# Reshaping a nanobody against a VapC toxin

The target is a VapC family toxin from a type II toxin-antitoxin system of an unclassified Saccharopolyspora.

Target sequence: MKQYLVDTSVWIDFLRGIPGGSHDVMKDLGQDTDCIATTEPVIMELRAGAVGTRLARIEGTLNRFAQLGVQPTTDFFVAADLYRQVRRNGNTVRSMVDCLIAAVAIRTGATLVHRDRDYALLADIATELRVRSALD

Starting nanobody: QVQLVESGGGLVQAGGSLRLSCAASGSIYDILVMGWYRQAPGKQREVVATSFDEDDLEYADSVKGRFTISRDNDKNTVDLQMNNLKPEDTADYYCRALILTRSGKLDWYWGQGTQVTVSS

Computed backbone of the complex, before any changes:
Amino acid sequence: MKQYLVDTSVWIDFLRGIPGGSHDVMKDLGQDTDCIATTEPVIMELRAGAVGTRLARIEGTLNRFAQLGVQPTTDFFVAADLYRQVRRNGNTVRSMVDCLIAAVAIRTGATLVHRDRDYALLADIATELRVRSALD
Amino acid sequence: QVQLVESGGGLVQAGGSLRLSCAASGSIYDILVMGWYRQAPGKQREVVATSFDEDDLEYADSVKGRFTISRDNDKNTVDLQMNNLKPEDTADYYCRALILTRSGKLDWYWGQGTQVTVSS
Repeated sequence: MKQYLVDTSVWIDFLRGIPGGSHDVMKDLGQDTDCIATTEPVIMELRAGAVGTRLARIEGTLNRFAQLGVQPTTDFFVAADLYRQVRRNGNTVRSMVDCLIAAVAIRTGATLVHRDRDYALLADIATELRVRSALD
Repeated sequence: QVQLVESGGGLVQAGGSLRLSCAASGSIYDILVMGWYRQAPGKQREVVATSFDEDDLEYADSVKGRFTISRDNDKNTVDLQMNNLKPEDTADYYCRALILTRSGKLDWYWGQGTQVTVSS
């Protein structure tokens, strides 16, 4: 079964019902708990942005999806290397968390669903990173 | 199978009040978001009010102070109390909800709509 690791911004758009690419991609994926995955850094960002009672609903919802766990030494090492490679290539990724999410996707073979150009930059230097853009 | 069913639409004079209700039914595990949208003739569908939870409510600027959304998590219903109605509120009103089904599908659902006509 192919797994889709859904990035924070795509989750936010979908959970708020915002029309556009994020909504369209999530509908295409079938929105099955077995197909769609989370990871701790995505959950961390969603929790940090949640307010009031919405936090409890996000927790309940996300616990129903597959979780691709961070492997502490391995994923952090790969994340740092990705960051350096993008900079060596003349670009920059604005968040080390994005690099960590990409490292999880690379290690697990999951397709990373995103709407941020930083992941396109990461995919340019890391051919093993599978991405699906929600920008269009 | 999940269904959203609206009720309470009709014809009302300007300045009047109307209450819409929407009930969700089917194989539901949890309802994350419920809300109301409307579509006037020749216009795009627009959000009117959203209940992200009982105490996390958002309103379109055009209805603030006149409309009140309320949600009953025990009955899986969302109501829209519409006061001081104006002719420009004339539209088809649709219930929309983000629902996690017992089979594990998480998706947005629409109701069939209910017509509101505000006469001058």

The site is largely helical. It combines a hydrophobic patch around target Phe14 and Leu15 with several positive charges, including Arg16, Lys27, Arg54 and Arg57. Numbering runs sequentially along each chain rather than following an antibody scheme.

Every structure and effect on binding here is computed, not measured. Each round is compared with the best design so far, called the reference.

## Round 1: R96K

Problem: Binder Arg96, in the CDR3 loop, hydrogen-bonds to the backbone of target Gly17. True or false: R96K would favor binding.

Solution: False; it is predicted to disfavor binding. Lys96 only grazes Gly17. The charge is retained, so arginine's reach and hydrogen-bonding geometry probably matter.

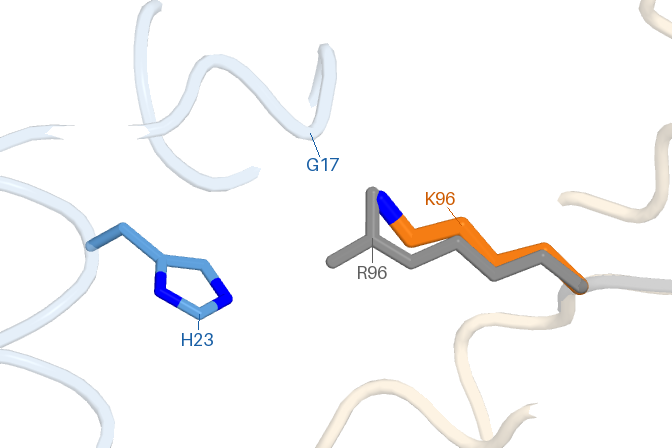
R96K near target Gly17 and His23, with the old side chain gray, the new one orange and target residues blue. The close-ups each come from a single predicted structure, whose polar contacts are dashed; the text follows the consensus of the predictions, so the two can differ.

## Round 2: R96Y

Problem: Is binding preserved when R96Y replaces that same partner of target Gly17 with an aromatic residue?

Solution: No, predicted binding is reduced. The nanobody cannot be placed reliably, but tyrosine presumably also fails to reproduce arginine's bond. Arg96 stays.

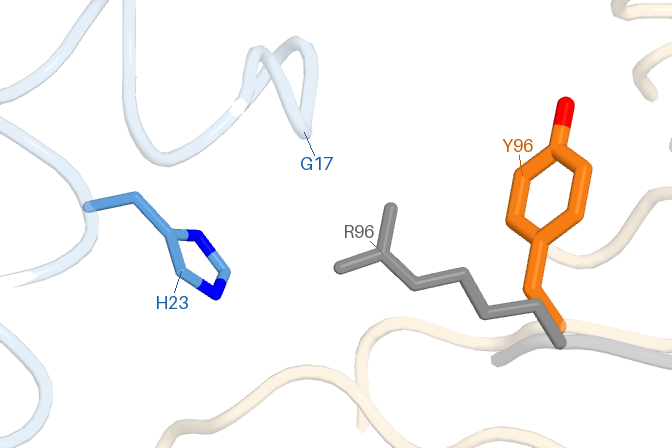
R96Y with target Gly17 and His23.

## Round 3: L106P

Problem: Leu106 in CDR3 rests against target Phe14 and Phe65 and pairs backbones with Gln31. Does L106P disrupt association?

Solution: Yes, modelled association suffers. Pro106 keeps only the Phe65 contact. Proline lacks a backbone NH and has less reach than leucine, which may explain the losses.

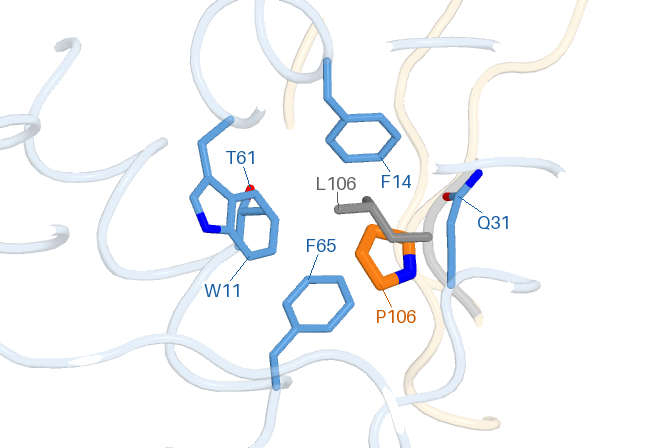
L106P with target Phe14, Gln31 and Phe65.

## Round 4: L32F/F52N

Problem: Leu32 in CDR1 touches target Thr61, while Phe52 in CDR2 lies against target Arg16 and Arg54. Does L32F/F52N make the binder stick better?

Solution: No, predicted binding is far worse, and no dependable pose emerges. Crowding at position 32 or losing the ring at 52 could be responsible.

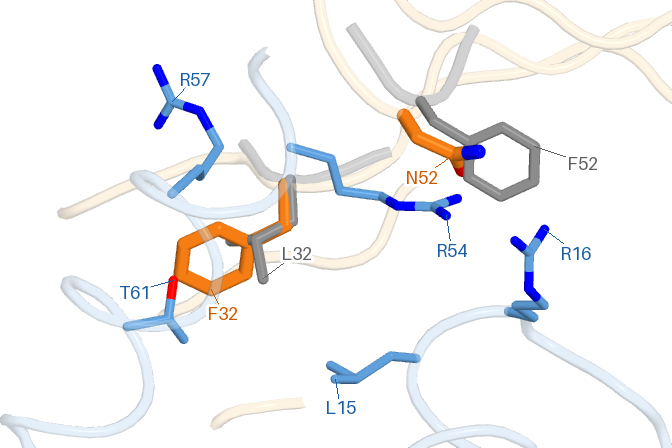
L32F/F52N with target Arg16, Arg54 and Thr61.

## Round 5: Y29F

Problem: Tyr29 in CDR1 leans on target Arg64. Is Y29F, which removes its hydroxyl, worse at binding than the reference?

Solution: No, it is predicted to be better and becomes the reference. Phe29 still meets Arg64. In CDR3, Gly104 and Leu106 gain backbone hydrogen bonds to target Thr33 and Gly30 respectively, while Leu106 leaves target Phe65. The benefit may therefore be indirect.

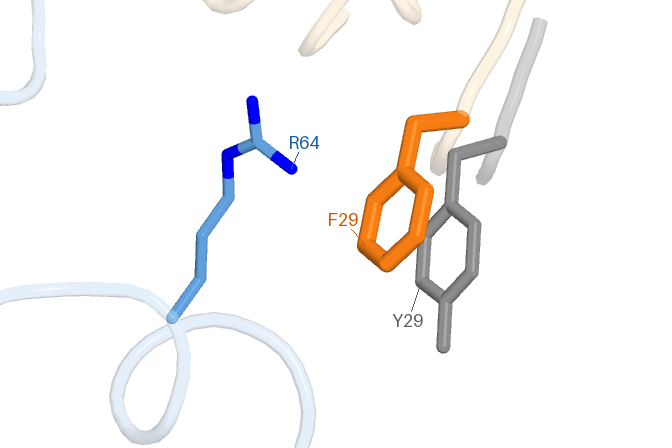
Y29F with target Arg64.

## Round 6: D30W

Problem: Asp30 in CDR1 forms a salt bridge with target Arg57 and a hydrogen bond with Thr61. Does D30W make the binder less sticky?

Solution: Yes, it is expected to be less sticky. Trp30 lies against target Arg57 and Gly60, and binder Leu106 regains target Phe65, but this packing apparently cannot replace the polar bonds.

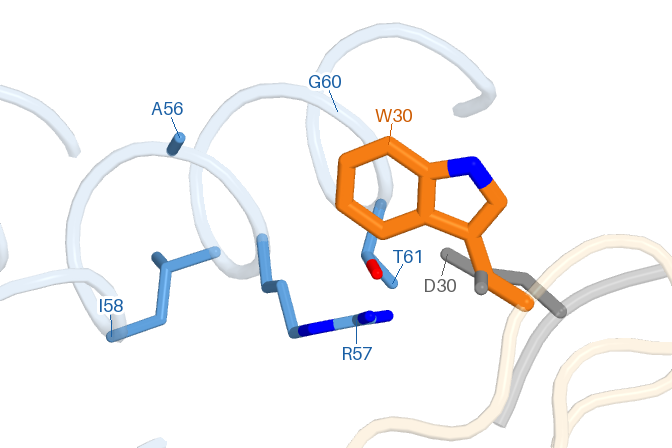
D30W with target Arg57, Gly60 and Thr61.

## Round 7: G104Q

Problem: Gly104 in CDR3 hydrogen-bonds through its backbone to target Thr33. True or false: G104Q would favor binding.

Solution: True, by prediction, and G104Q joins Y29F in the reference. The Thr33 bonds are unchanged, so contacts do not explain the gain. Glutamine may steady the loop in a suitable shape.

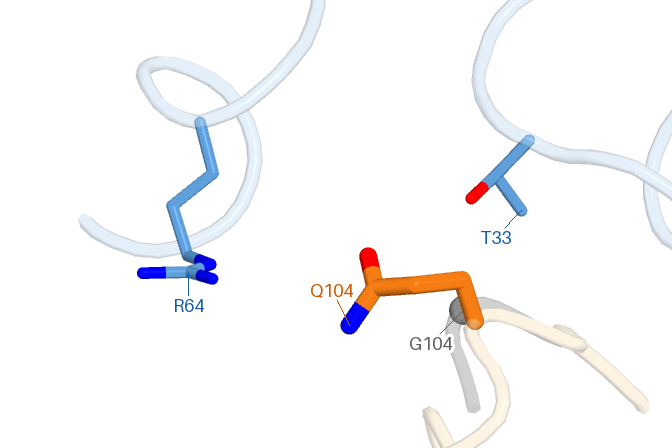
G104Q with target Thr33 and Arg64.

## Round 8: L98F/Q104N

Problem: In CDR3, Leu98 covers target Phe14 and Leu15, and Gln104 bonds to target Thr33. Is binding preserved with L98F/Q104N?

Solution: No, computed binding falls sharply. Both positions keep their partners, and Asn104 adds a hydrogen bond to target Asp34. Elsewhere, binder Asp30 loses target Thr61, and binder Phe52 trades target Arg16 for Arg54. Such rearrangement may be costly, though neither change can be blamed alone.

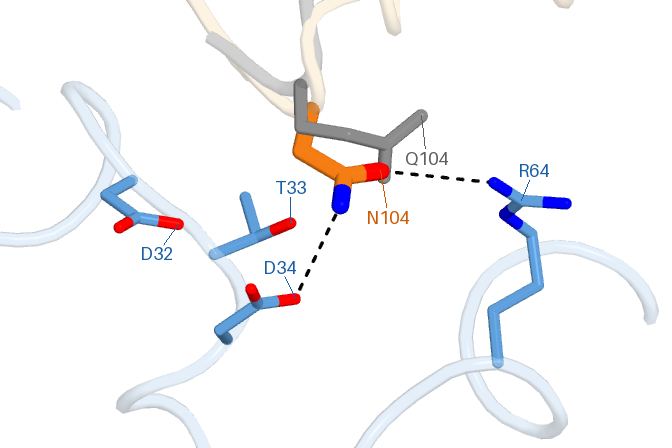
Q104N with target Thr33 and Asp34.

## Round 9: V33Y

Problem: Val33 in CDR1 only brushes target Leu15 and Ile58. Does V33Y disrupt association?

Solution: Yes, predicted association weakens. Tyr33 makes little contact, and the nanobody shifts. Binder Asp53 gains a salt bridge to target Arg57, but binder Phe52 and Glu58 both lose target Arg16. The larger ring probably does not fit the original pose.

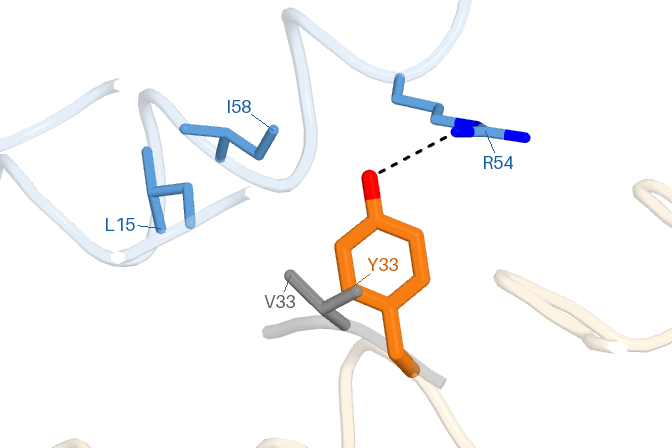
V33Y with target Leu15, Arg54 and Ile58.

## Round 10: Q104T

Problem: Binder Gln104 holds target Thr33 through its backbone. Does Q104T make the binder stick better?

Solution: No, modelled binding is worse. The Thr33 bonds persist and new contacts appear elsewhere, so the interface offers no clear explanation. Threonine branches close to the backbone and may suit this loop less well than glutamine.

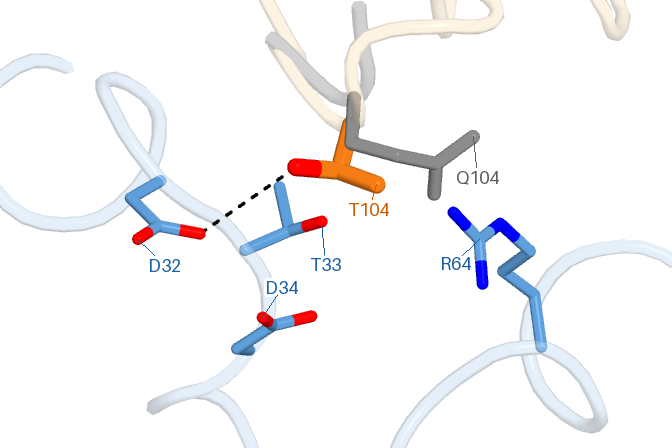
Q104T with target Asp32, Thr33 and Asp34.

## Round 11: L32R/L106V

Problem: Binder Leu32 touches target Thr61, while binder Leu106 meets target Phe14 and pairs backbones with Gly30. Is L32R/L106V worse at binding than the reference?

Solution: Yes, it is predicted to be far worse, with no trustworthy pose. Either putting charge into a packing position or shortening a hydrophobic side chain could account for this.

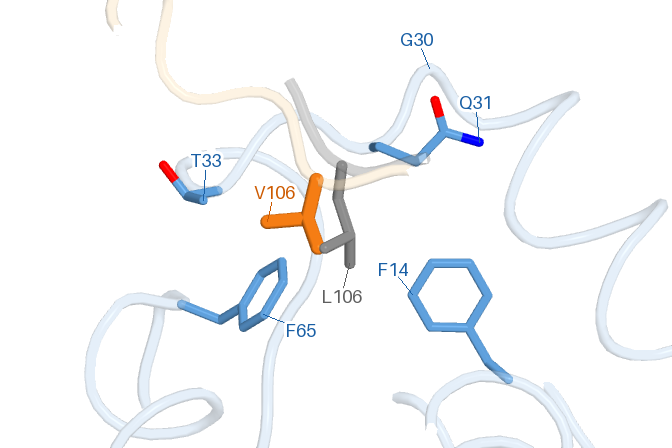
L106V with target Phe14, Gly30 and Phe65.

## Round 12: E58F

Problem: Glu58 in CDR2 forms a salt bridge with target Arg16. Does E58F make the binder less sticky?

Solution: Yes, it is expected to be much less sticky. Phe58 finds no stable partner, and binder Asp30 and Asn73 lose contacts with target Thr61 and Arg57 respectively. Removing the charge pair is the likely cause.

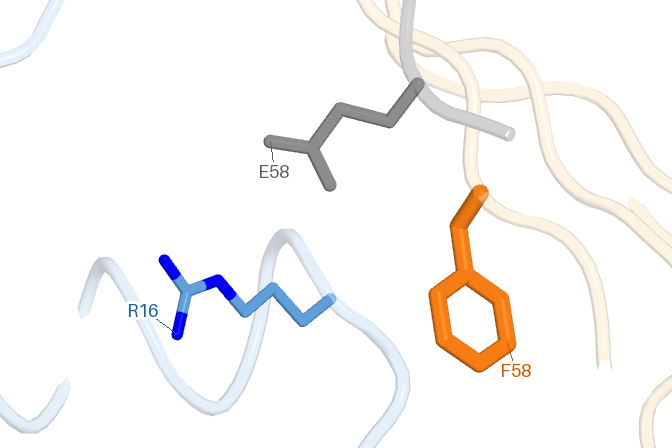
E58F with target Arg16.

## Round 13: D30N/D56S

Problem: Binder Asp30 pairs with target Arg57 and hydrogen-bonds to Thr61, while Asp56 in CDR2 forms a salt bridge with target Arg54. True or false: D30N/D56S would favor binding.

Solution: True; predicted binding improves, and both changes enter the reference. Asn30 hydrogen-bonds to Thr61 and to both the side chain and backbone of Arg57. Ser56 bonds to the backbone of Arg54, whose salt bridge passes to binder Asp55. Binder Asp53 and Leu106 also gain target Ala56 and Trp11 respectively. Small neutral groups may allow a better hydrogen-bond network, but the credit belongs to the pair.

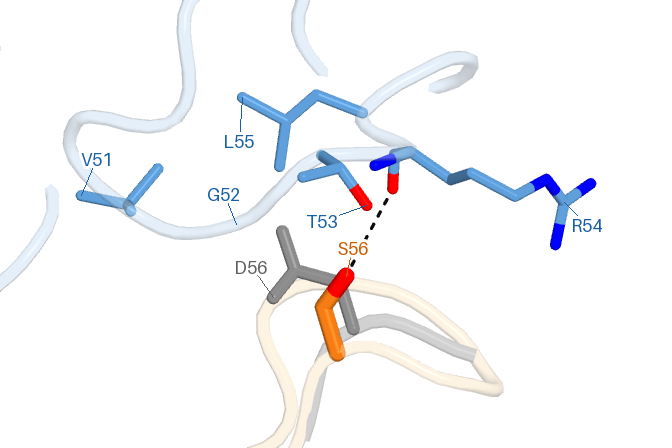
D56S with target Thr53, Arg54 and Leu55.

## Round 14: W108I

Problem: Trp108 in CDR3 nestles against target Phe14, Leu15, Gly17 and His23, and hydrogen-bonds to the Phe14 backbone. Is binding preserved with W108I?

Solution: No, computed binding is greatly reduced, and the pose becomes uncertain. Isoleucine has neither tryptophan's broad face nor its ring NH, so hydrophobicity alone seems insufficient.

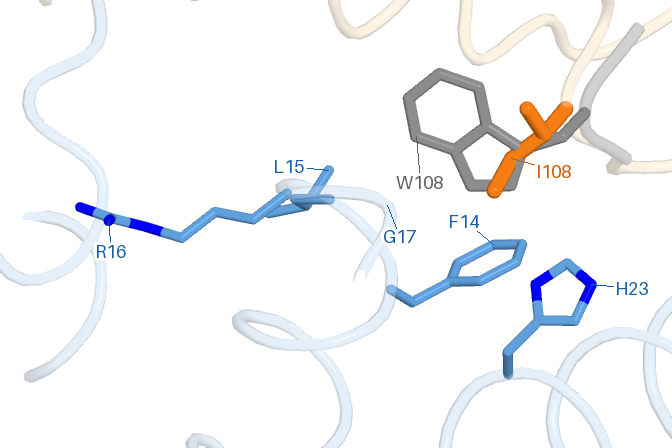
W108I with target Phe14, Leu15, Gly17 and His23.

## Round 15: F29L/F52A

Problem: Binder Phe29 rests on target Arg64, and binder Phe52 on target Arg16 and Val51. Does F29L/F52A disrupt association?

Solution: Yes, severely, according to the prediction. Leu29 still reaches Arg64, but Ala52 merely skims target Ile58. Binder Asp55 also loses its salt bridge, and binder Leu106 leaves target Trp11. Lost packing at position 52 is a plausible cause, although the changes are not tested separately.

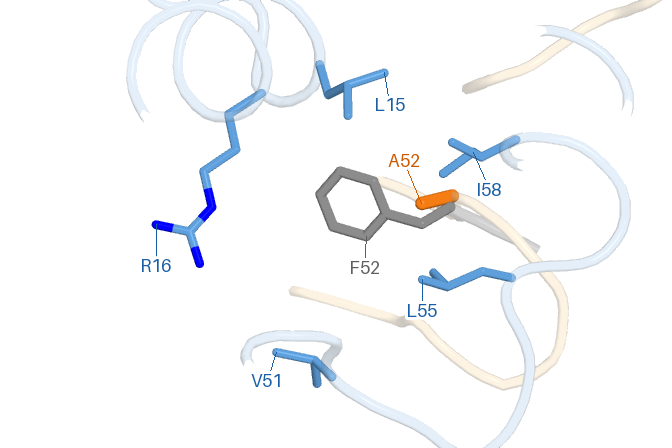
F52A with target Arg16, Val51 and Ile58.

## The resulting design: Y29F/D30N/D56S/G104Q

The best design comes from round 13. It is predicted to bind far better than the starting nanobody, with a confidently modelled interface.

Final sequence: QVQLVESGGGLVQAGGSLRLSCAASGSIFNILVMGWYRQAPGKQREVVATSFDEDSLEYADSVKGRFTISRDNDKNTVDLQMNNLKPEDTADYYCRALILTRSQKLDWYWGQGTQVTVSS

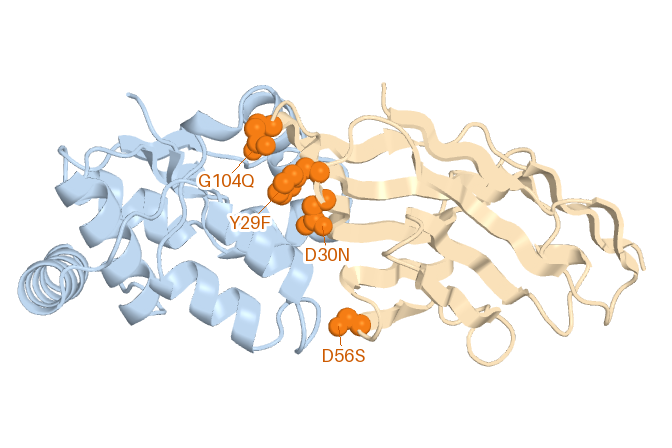
The final complex, with the target pale blue, the binder pale orange and side chains that differ from the start as orange spheres.

## What this target wants

The predictions favor a hydrophobic CDR3 core, with Leu98, Leu106 and the broad ring of Trp108 covering the patch around target Phe14. Beside it, they favor binder Arg96 reaching the target backbone at Gly17, and Gln104, rather than glycine or threonine, next to target Thr33.

The target's arginines call for mixed chemistry. The favored binder offers acidic Glu58 and aromatic Phe52 to Arg16, and Phe29 to Arg64. Near target Arg57 and Arg54, the neutral pair Asn30 and Ser56 fares better than two aspartates, with binder Asp55 supplying a negative charge.

The predictions argue against large rings at binder positions 30, 33 and 58, proline at 106 and isoleucine at 108. Replacing binder Leu32, Phe52 or Leu98 also looks risky, though that evidence comes only from paired changes.